Minibinder design against a Rhodovibrio ferritin/DPS domain-containing protein

The target is a ferritin/DPS domain-containing protein from Rhodovibrio.

Target sequence: MTVITQLDTASGLDTAGNEDPGAQVAQALSRVAGEAAVVRLKIQALRWQYAGLQRRALEDLLIEREGELSRLLNTAAVRLRTLGYTVPIGLTGDRANSSISLEAVDGDHDAQVRSLCDDIGHLIASCRTTHAIAQTIDARTADRLAEQIRTLEKSVWMLSAQASHD

Starting binder sequence: LYENKADLDEARKIFALINKLPGLSEFFEDSKDYQRFMDLAYDVKVGLSRGEDFEEKLKEVLDEYRKVKKKVEKKEKEEQ

In silico complex, binder last:
Amino acid sequence: MTVITQLDTASGLDTAGNEDPGAQVAQALSRVAGEAAVVRLKIQALRWQYAGLQRRALEDLLIEREGELSRLLNTAAVRLRTLGYTVPIGLTGDRANSSISLEAVDGDHDAQVRSLCDDIGHLIASCRTTHAIAQTIDARTADRLAEQIRTLEKSVWMLSAQASHD
Amino acid sequence: LYENKADLDEARKIFALINKLPGLSEFFEDSKDYQRFMDLAYDVKVGLSRGEDFEEKLKEVLDEYRKVKKKVEKKEKEEQ
């Protein structure tokens, strides 16, 4: 994660045995924000490709999922600002430090949907890490993340059902 | 009533249908109905594994499943 504000400083200090849970939560939230932003862009790209009557259920699911990711990004951004950190989204947050690839996935639409589900799975893992860190020091963030993790898990399940297995 | 094993066994058939038939959405009049069905099915699936209260959702999703199953079976017969 190359989030550019206090996290660079915290990363340098953290290697010396840092026990600052607030900086750890902010680091984790920055990763969630960056990953959510990347997944949103990928959903938008798929929506443009699937516009049309024959993929209507998938298109509608993608619209709803984009909204969910906007809300997750907002949750992370608001909490970062509340904790006194800059939100990294506009410059570097979605590019270099995500476990989610920015590269286009070759293949048919089912392969692209499965790749999106994998990306959301990585985002869910990041949310779970953030939730675990936040539980003892930021209960409001932890509660919101728990609900959003459940929503994302449901989203992966619904999207997966749209991909052919035949 | 405290334990509805027949309904739970039928619920597992919902999950099997969902996994078997990626085109299941075609049997719903619009995507809102499909998404409601999938939403209820997911909540039942999670409720079974986590011990959460899902009984009312189970009744609703089973009602929808039975309607959809009839449509799927009718289409399968017409394709024979």

Every structure and outcome here reflects how a computer model sees the interface, and none comes from an experiment.

Round 1 makes the change Y34F, and predicted binding is about the same. In the binder's second helix, Tyr34 hydrogen-bonds to target Gln162, which phenylalanine, lacking the hydroxyl, only grazes. Small gains and losses appear in the surrounding packing, and the bond seems dispensable in this setting. The starting design remains the template for the next change.

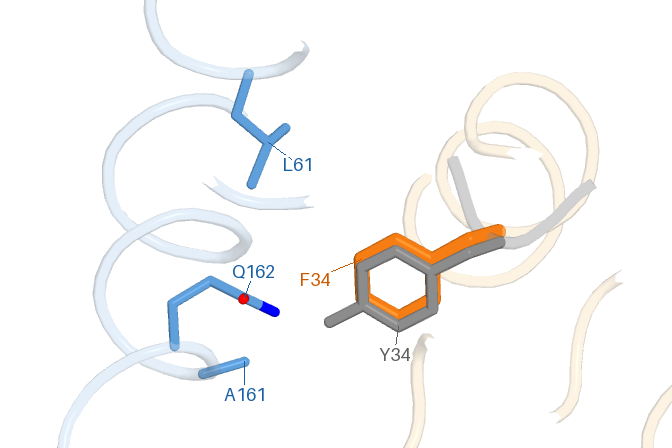
Y34F near target Leu61, Ala161 and Gln162, with the old side chain gray, the new one orange and target residues blue. Dashes in these pictures mark polar contacts in a single prediction; the description keeps to bonds found in a majority of the models.

Round 2 tries K5L, which is predicted to bind worse. Neither lysine nor leucine at this position in the binder's first helix makes lasting contact with the target, so the contacts offer no explanation. Lys5 stays.

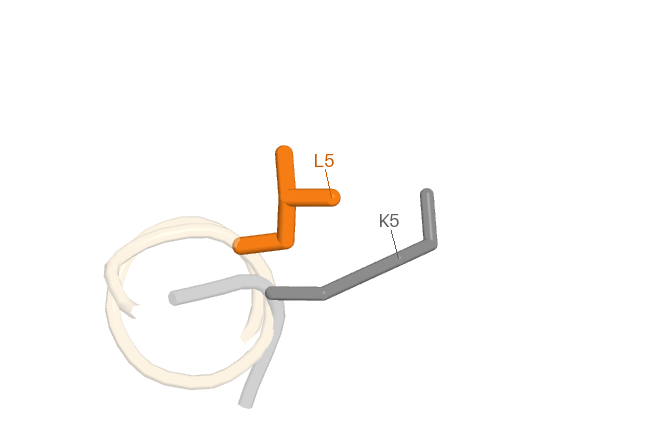
K5L, with no target residue close enough to draw.

With R50E in round 3, predicted affinity is lower. Arg50, in the binder's second helix, lies near target Arg150, another positive charge. Glutamate removes that pairing but finds no steady partner, so relieving an apparent repulsion is evidently not enough. The template keeps Arg50.

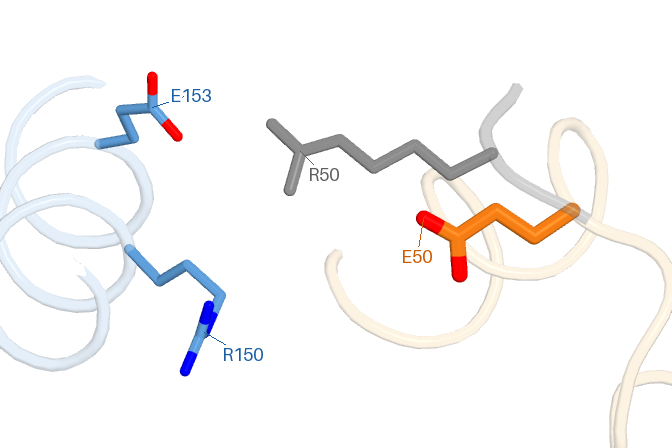
R50E near target Arg150 and Glu153.

Round 4 introduces G23T, and predicted binding is stronger. This binder loop position has no steady target contact before or after, although binder Tyr34 now packs against target Ala57. Threonine allows fewer backbone shapes than glycine and may help indirectly by settling the loop. This design becomes the template.

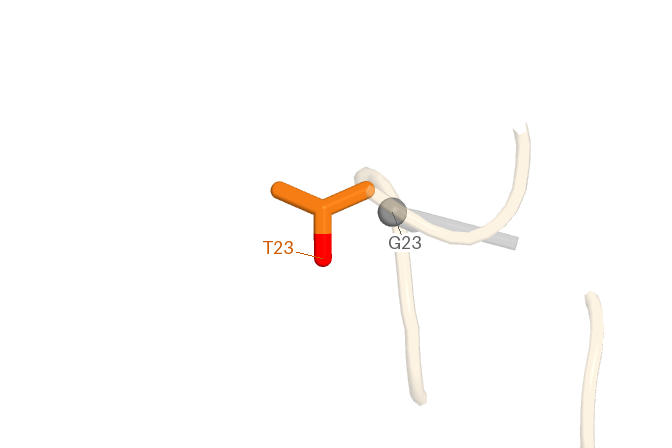
G23T, with no target residue within drawing range.

In round 5, A41F is expected to reduce affinity sharply. Ala41, in the binder's second helix, rests against target Trp157, and with phenylalanine there the complex cannot be modelled reliably. A likely reading is that the space fits a methyl group but not a ring. Ala41 is retained.

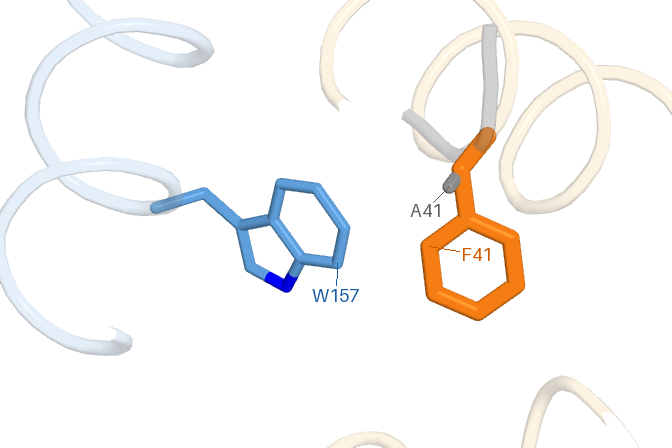
A41F beside target Trp157.

Round 6 tests Q35I, which is predicted to bind better. Gln35, on the same binder helix, packs against target Leu61, while isoleucine reaches both Leu61 and Asp60. A branched hydrocarbon plausibly suits the leucine better than a polar amide does. Binder Ser31 also shifts its packing from target Asp60 to Arg56 and Ala57, and binder Pro22 moves from target Ser164 to His165. Ile35 joins the template.

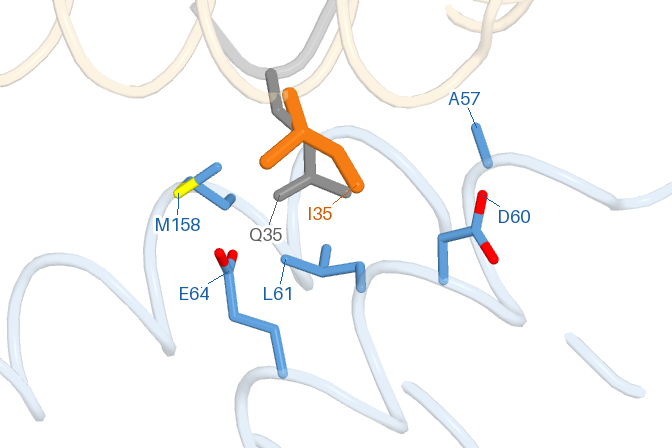
Q35I among target Ala57, Asp60, Leu61, Glu64 and Met158.

Round 7 combines S31T+Y34F+K45L along the binder's second helix, and predicted binding is much weaker. Thr31 keeps serine's hydrogen bond to target Asp60 but packs on that residue instead of Arg56 and Ala57. Phe34 gives up target Ala57 and the bond to Gln162, while Leu45 lies against target Trp157 as lysine did. Binder Ile35 also loses target Asp60. Y34F alone was neutral on an earlier template, which casts some suspicion on the other changes without settling the matter. None is kept.

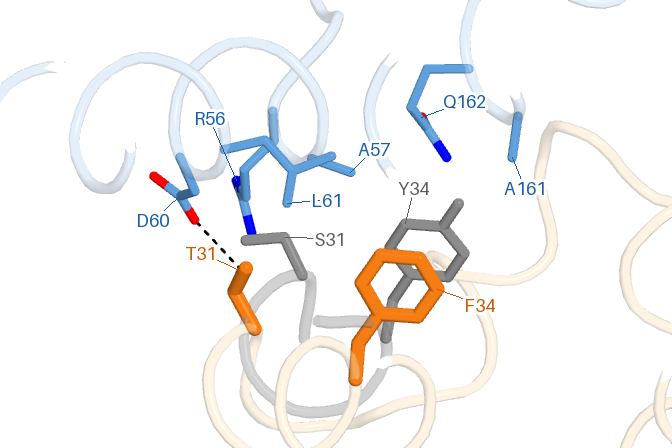
S31T+Y34F near target Arg56, Ala57, Asp60, Leu61 and Gln162.

For I35V+M38L+K45F in round 8, predicted affinity is lower. On the binder's second helix, the shorter Val35 holds target Leu61 but not Asp60, Leu38 covers target Trp157 and Met158 as methionine did, and Phe45 loses lysine's contact with Trp157. Binder Phe15 gains packing on that tryptophan and binder Lys32 forms a salt bridge with target Asp60, apparently without making up the difference. The template is unchanged.

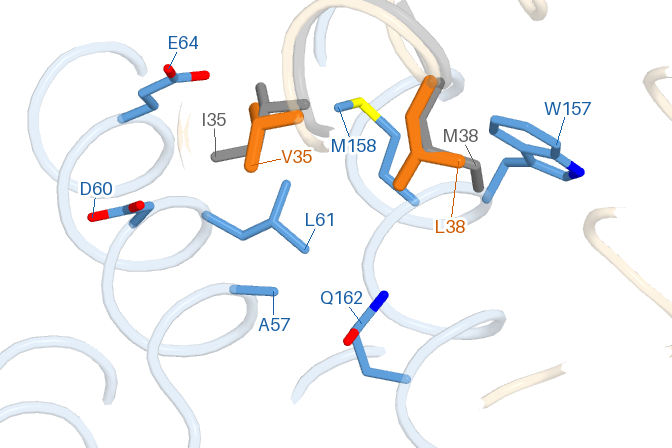
I35V+M38L near target Asp60, Leu61, Trp157 and Met158.

Round 9 takes K45F alone, and it is predicted to bind far worse. Binder Lys45 packs on target Trp157, whereas phenylalanine makes no lasting contact. Lysine's flexible carbon chain can lie along an aromatic ring in a way the rigid phenyl group may be unable to copy here. This change could therefore account for the previous round's decline, though that decline was smaller. Lys45 stays.

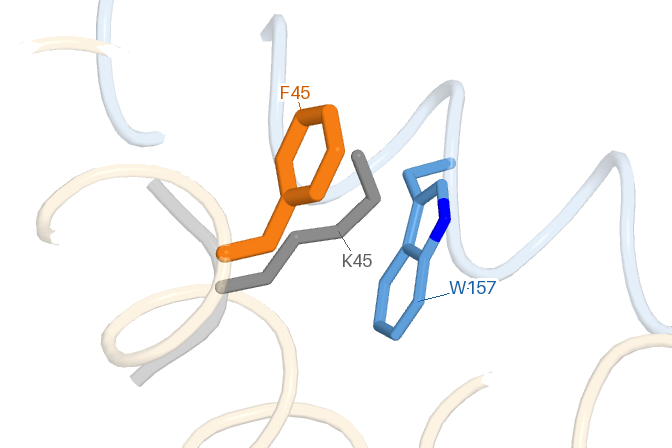
K45F beside target Trp157.

Round 10 makes M38I, and predicted binding is much weaker. Both side chains pack on target Trp157 and Met158, and the only contact lost is between binder Pro22 and target His165, which hardly explains so large a drop. Isoleucine branches next to the backbone and may fit less comfortably than flexible methionine. The template keeps Met38.

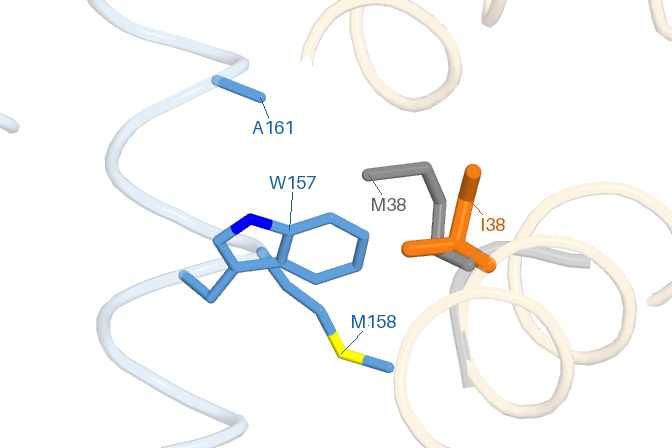
M38I near target Trp157, Met158 and Ala161.

In round 11, P22I+S31N+K45F is expected to reduce affinity greatly. In the template, the binder's loop residue Pro22 touches target His165, Ser31 packs on target Arg56 and Ala57 and bonds to Asp60, and Lys45 meets target Trp157. The variant has no dependable bound arrangement to compare. K45F is costly by itself, so little can be concluded about the other two, and all are dropped.

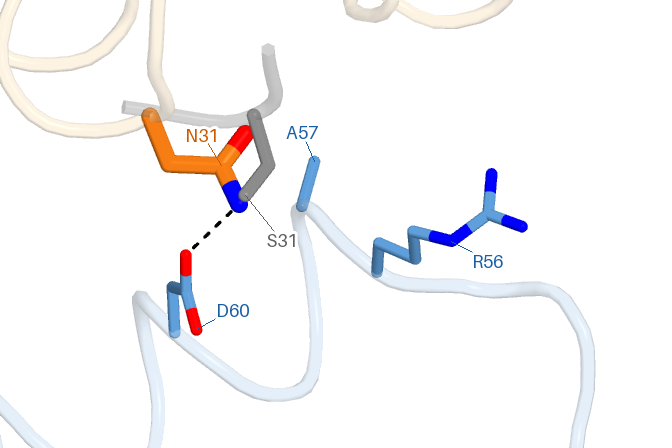
S31N near target Arg56, Ala57 and Asp60.

Round 12 brings N19Q+Y34I+Y42W, with far lower predicted affinity. Asn19, in the binder's first helix, makes a backbone hydrogen bond with target His165, while glutamine only brushes Ser164. Ile34 keeps target Ala57 but cannot bond to Gln162. Trp42 covers target Glu153, Lys154 and Trp157 as tyrosine did, yet the salt bridge from neighboring binder Asp43 to Lys154 disappears. The lost polar contacts may add up, but no single change can be blamed. The template stands.

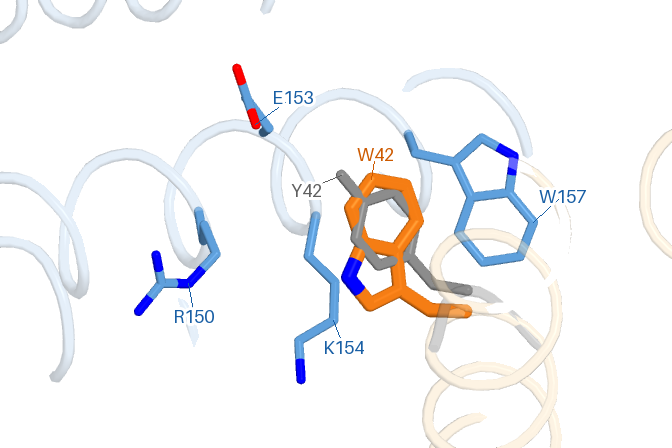
Y42W near target Arg150, Glu153, Lys154 and Trp157.

Round 13 applies L21H+S25G+E55S, and the design is predicted to bind better. Binder positions 21, in the loop, and 55, in the third helix, have no steady target contact before or after. In the loop, Ser25 skims target Ala57 and Gln162, and glycine skims only Ala57. The clearer differences involve neighbors: binder Pro22 trades target His165 for Gln162 and Ala163, and binder Glu26 gains packing on target Arg55. Binder Ser31 and Asp39 lose packing on target Arg56 and Lys154, respectively. A better-seated loop may explain the gain, though credit cannot be divided among the changes. All three enter the template.

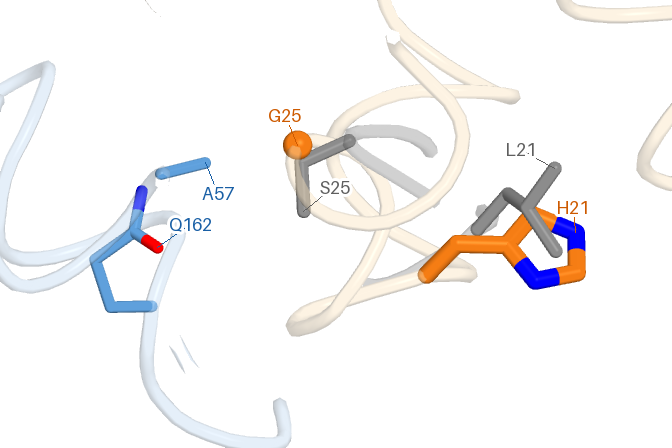
S25G+L21H near target Ala57 and Gln162.

With Y42S in round 14, predicted binding is far weaker. The ring of binder Tyr42 packs against target Lys154 and Trp157. With serine the binder sits differently, and the small side chain merely grazes target Thr82, suggesting that the ring helps hold the binder in place. Tyr42 stays.

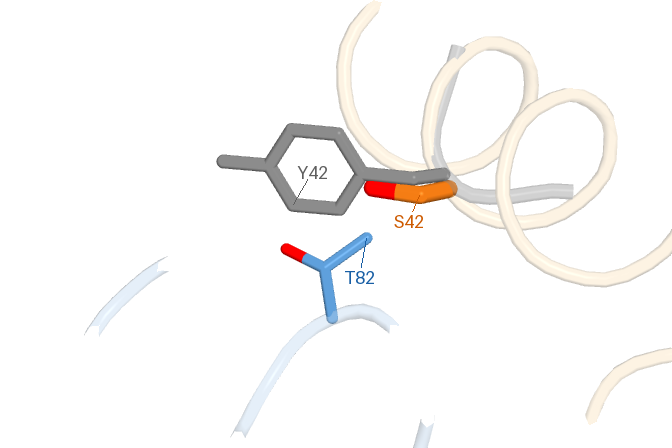
Y42S near target Thr82, with the old binder laid onto the new pose.

Round 15 tests E26V+S31K+M38E, which is predicted to bind much worse. Glu26, in the binder's loop, packs on target Arg55 and Ala57, forms a salt bridge with Arg55, and hydrogen-bonds to the backbone of Arg56, Ala57 and Leu58. Valine keeps none of this. Lys31 abandons target Ala57 and Asp60 and scarcely reaches Glu64. Glu38 keeps target Met158 and pairs with Lys154 but leaves Trp157. The binder shifts, making new contacts through Phe15 and Asn19 while losing some through Ile18, Pro22 and Tyr34. Any of the changes could contribute, and none is carried forward.

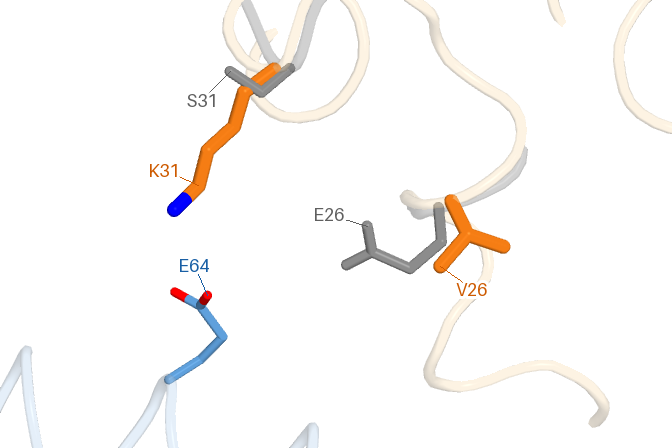
E26V+S31K near target Glu64, with the old binder laid onto the new pose.

Round 16 tries Y42I, and predicted affinity is far lower. With isoleucine replacing the binder ring that lay against target Lys154 and Trp157, no reliable placement emerges. Taken with Y42S, this suggests that the site needs a broad, flat side chain and that hydrophobicity alone is insufficient. The template keeps Tyr42.

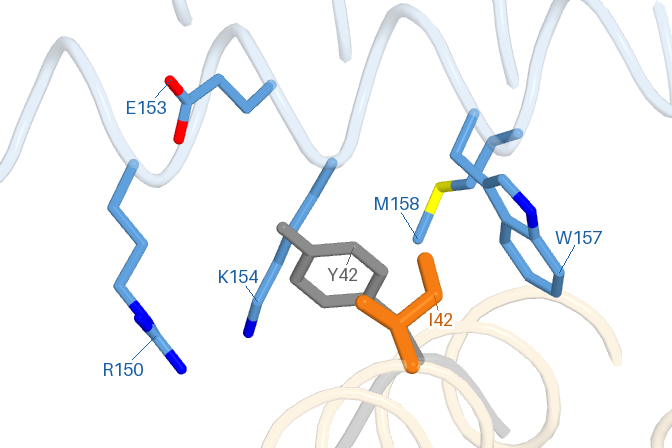
Y42I near target Arg150, Glu153, Lys154, Trp157 and Met158.

The best design overall comes from round 13 and carries L21H+G23T+S25G+Q35I+E55S. It is predicted to bind far better than the starting design, with a confidently modelled interface.

Final binder sequence: LYENKADLDEARKIFALINKHPTLGEFFEDSKDYIRFMDLAYDVKVGLSRGEDFSEKLKEVLDEYRKVKKKVEKKEKEEQ

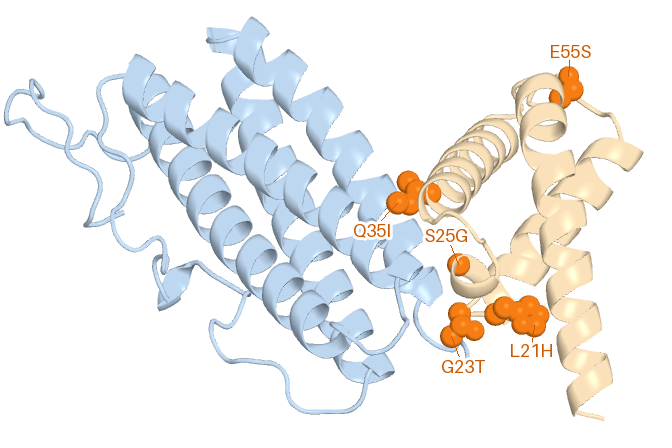
The whole final complex, with the target pale blue, the binder pale orange and side chains that differ from the start as orange spheres.

The predictions favor a binder that surrounds target Trp157, using Ile18, Met38, Ala41, Tyr42 and Lys45. They prefer a flexible hydrophobic chain at binder position 38, a small residue at 41, tyrosine's ring at 42 and lysine over phenylalanine at 45. At 35, they favor hydrophobic isoleucine against target Asp60, Leu61 and Glu64.

Around this core, the favored design pairs binder Glu26 with target Arg55 and the adjoining backbone, Ser31 with target Asp60, and Asp39 with target Lys154, although none of these is tested alone. Binder Pro22 rests on target Gln162, Ala163 and Ser164, and changes in its loop appear able to help without making firm contacts themselves. The hydroxyl of binder Tyr34 looks optional, at least in the starting design. The predictions argue against a bulky ring at 41 or 45, isoleucine at 38, giving up the ring at 42, and assuming that R50E or a change away from the interface such as K5L is harmless.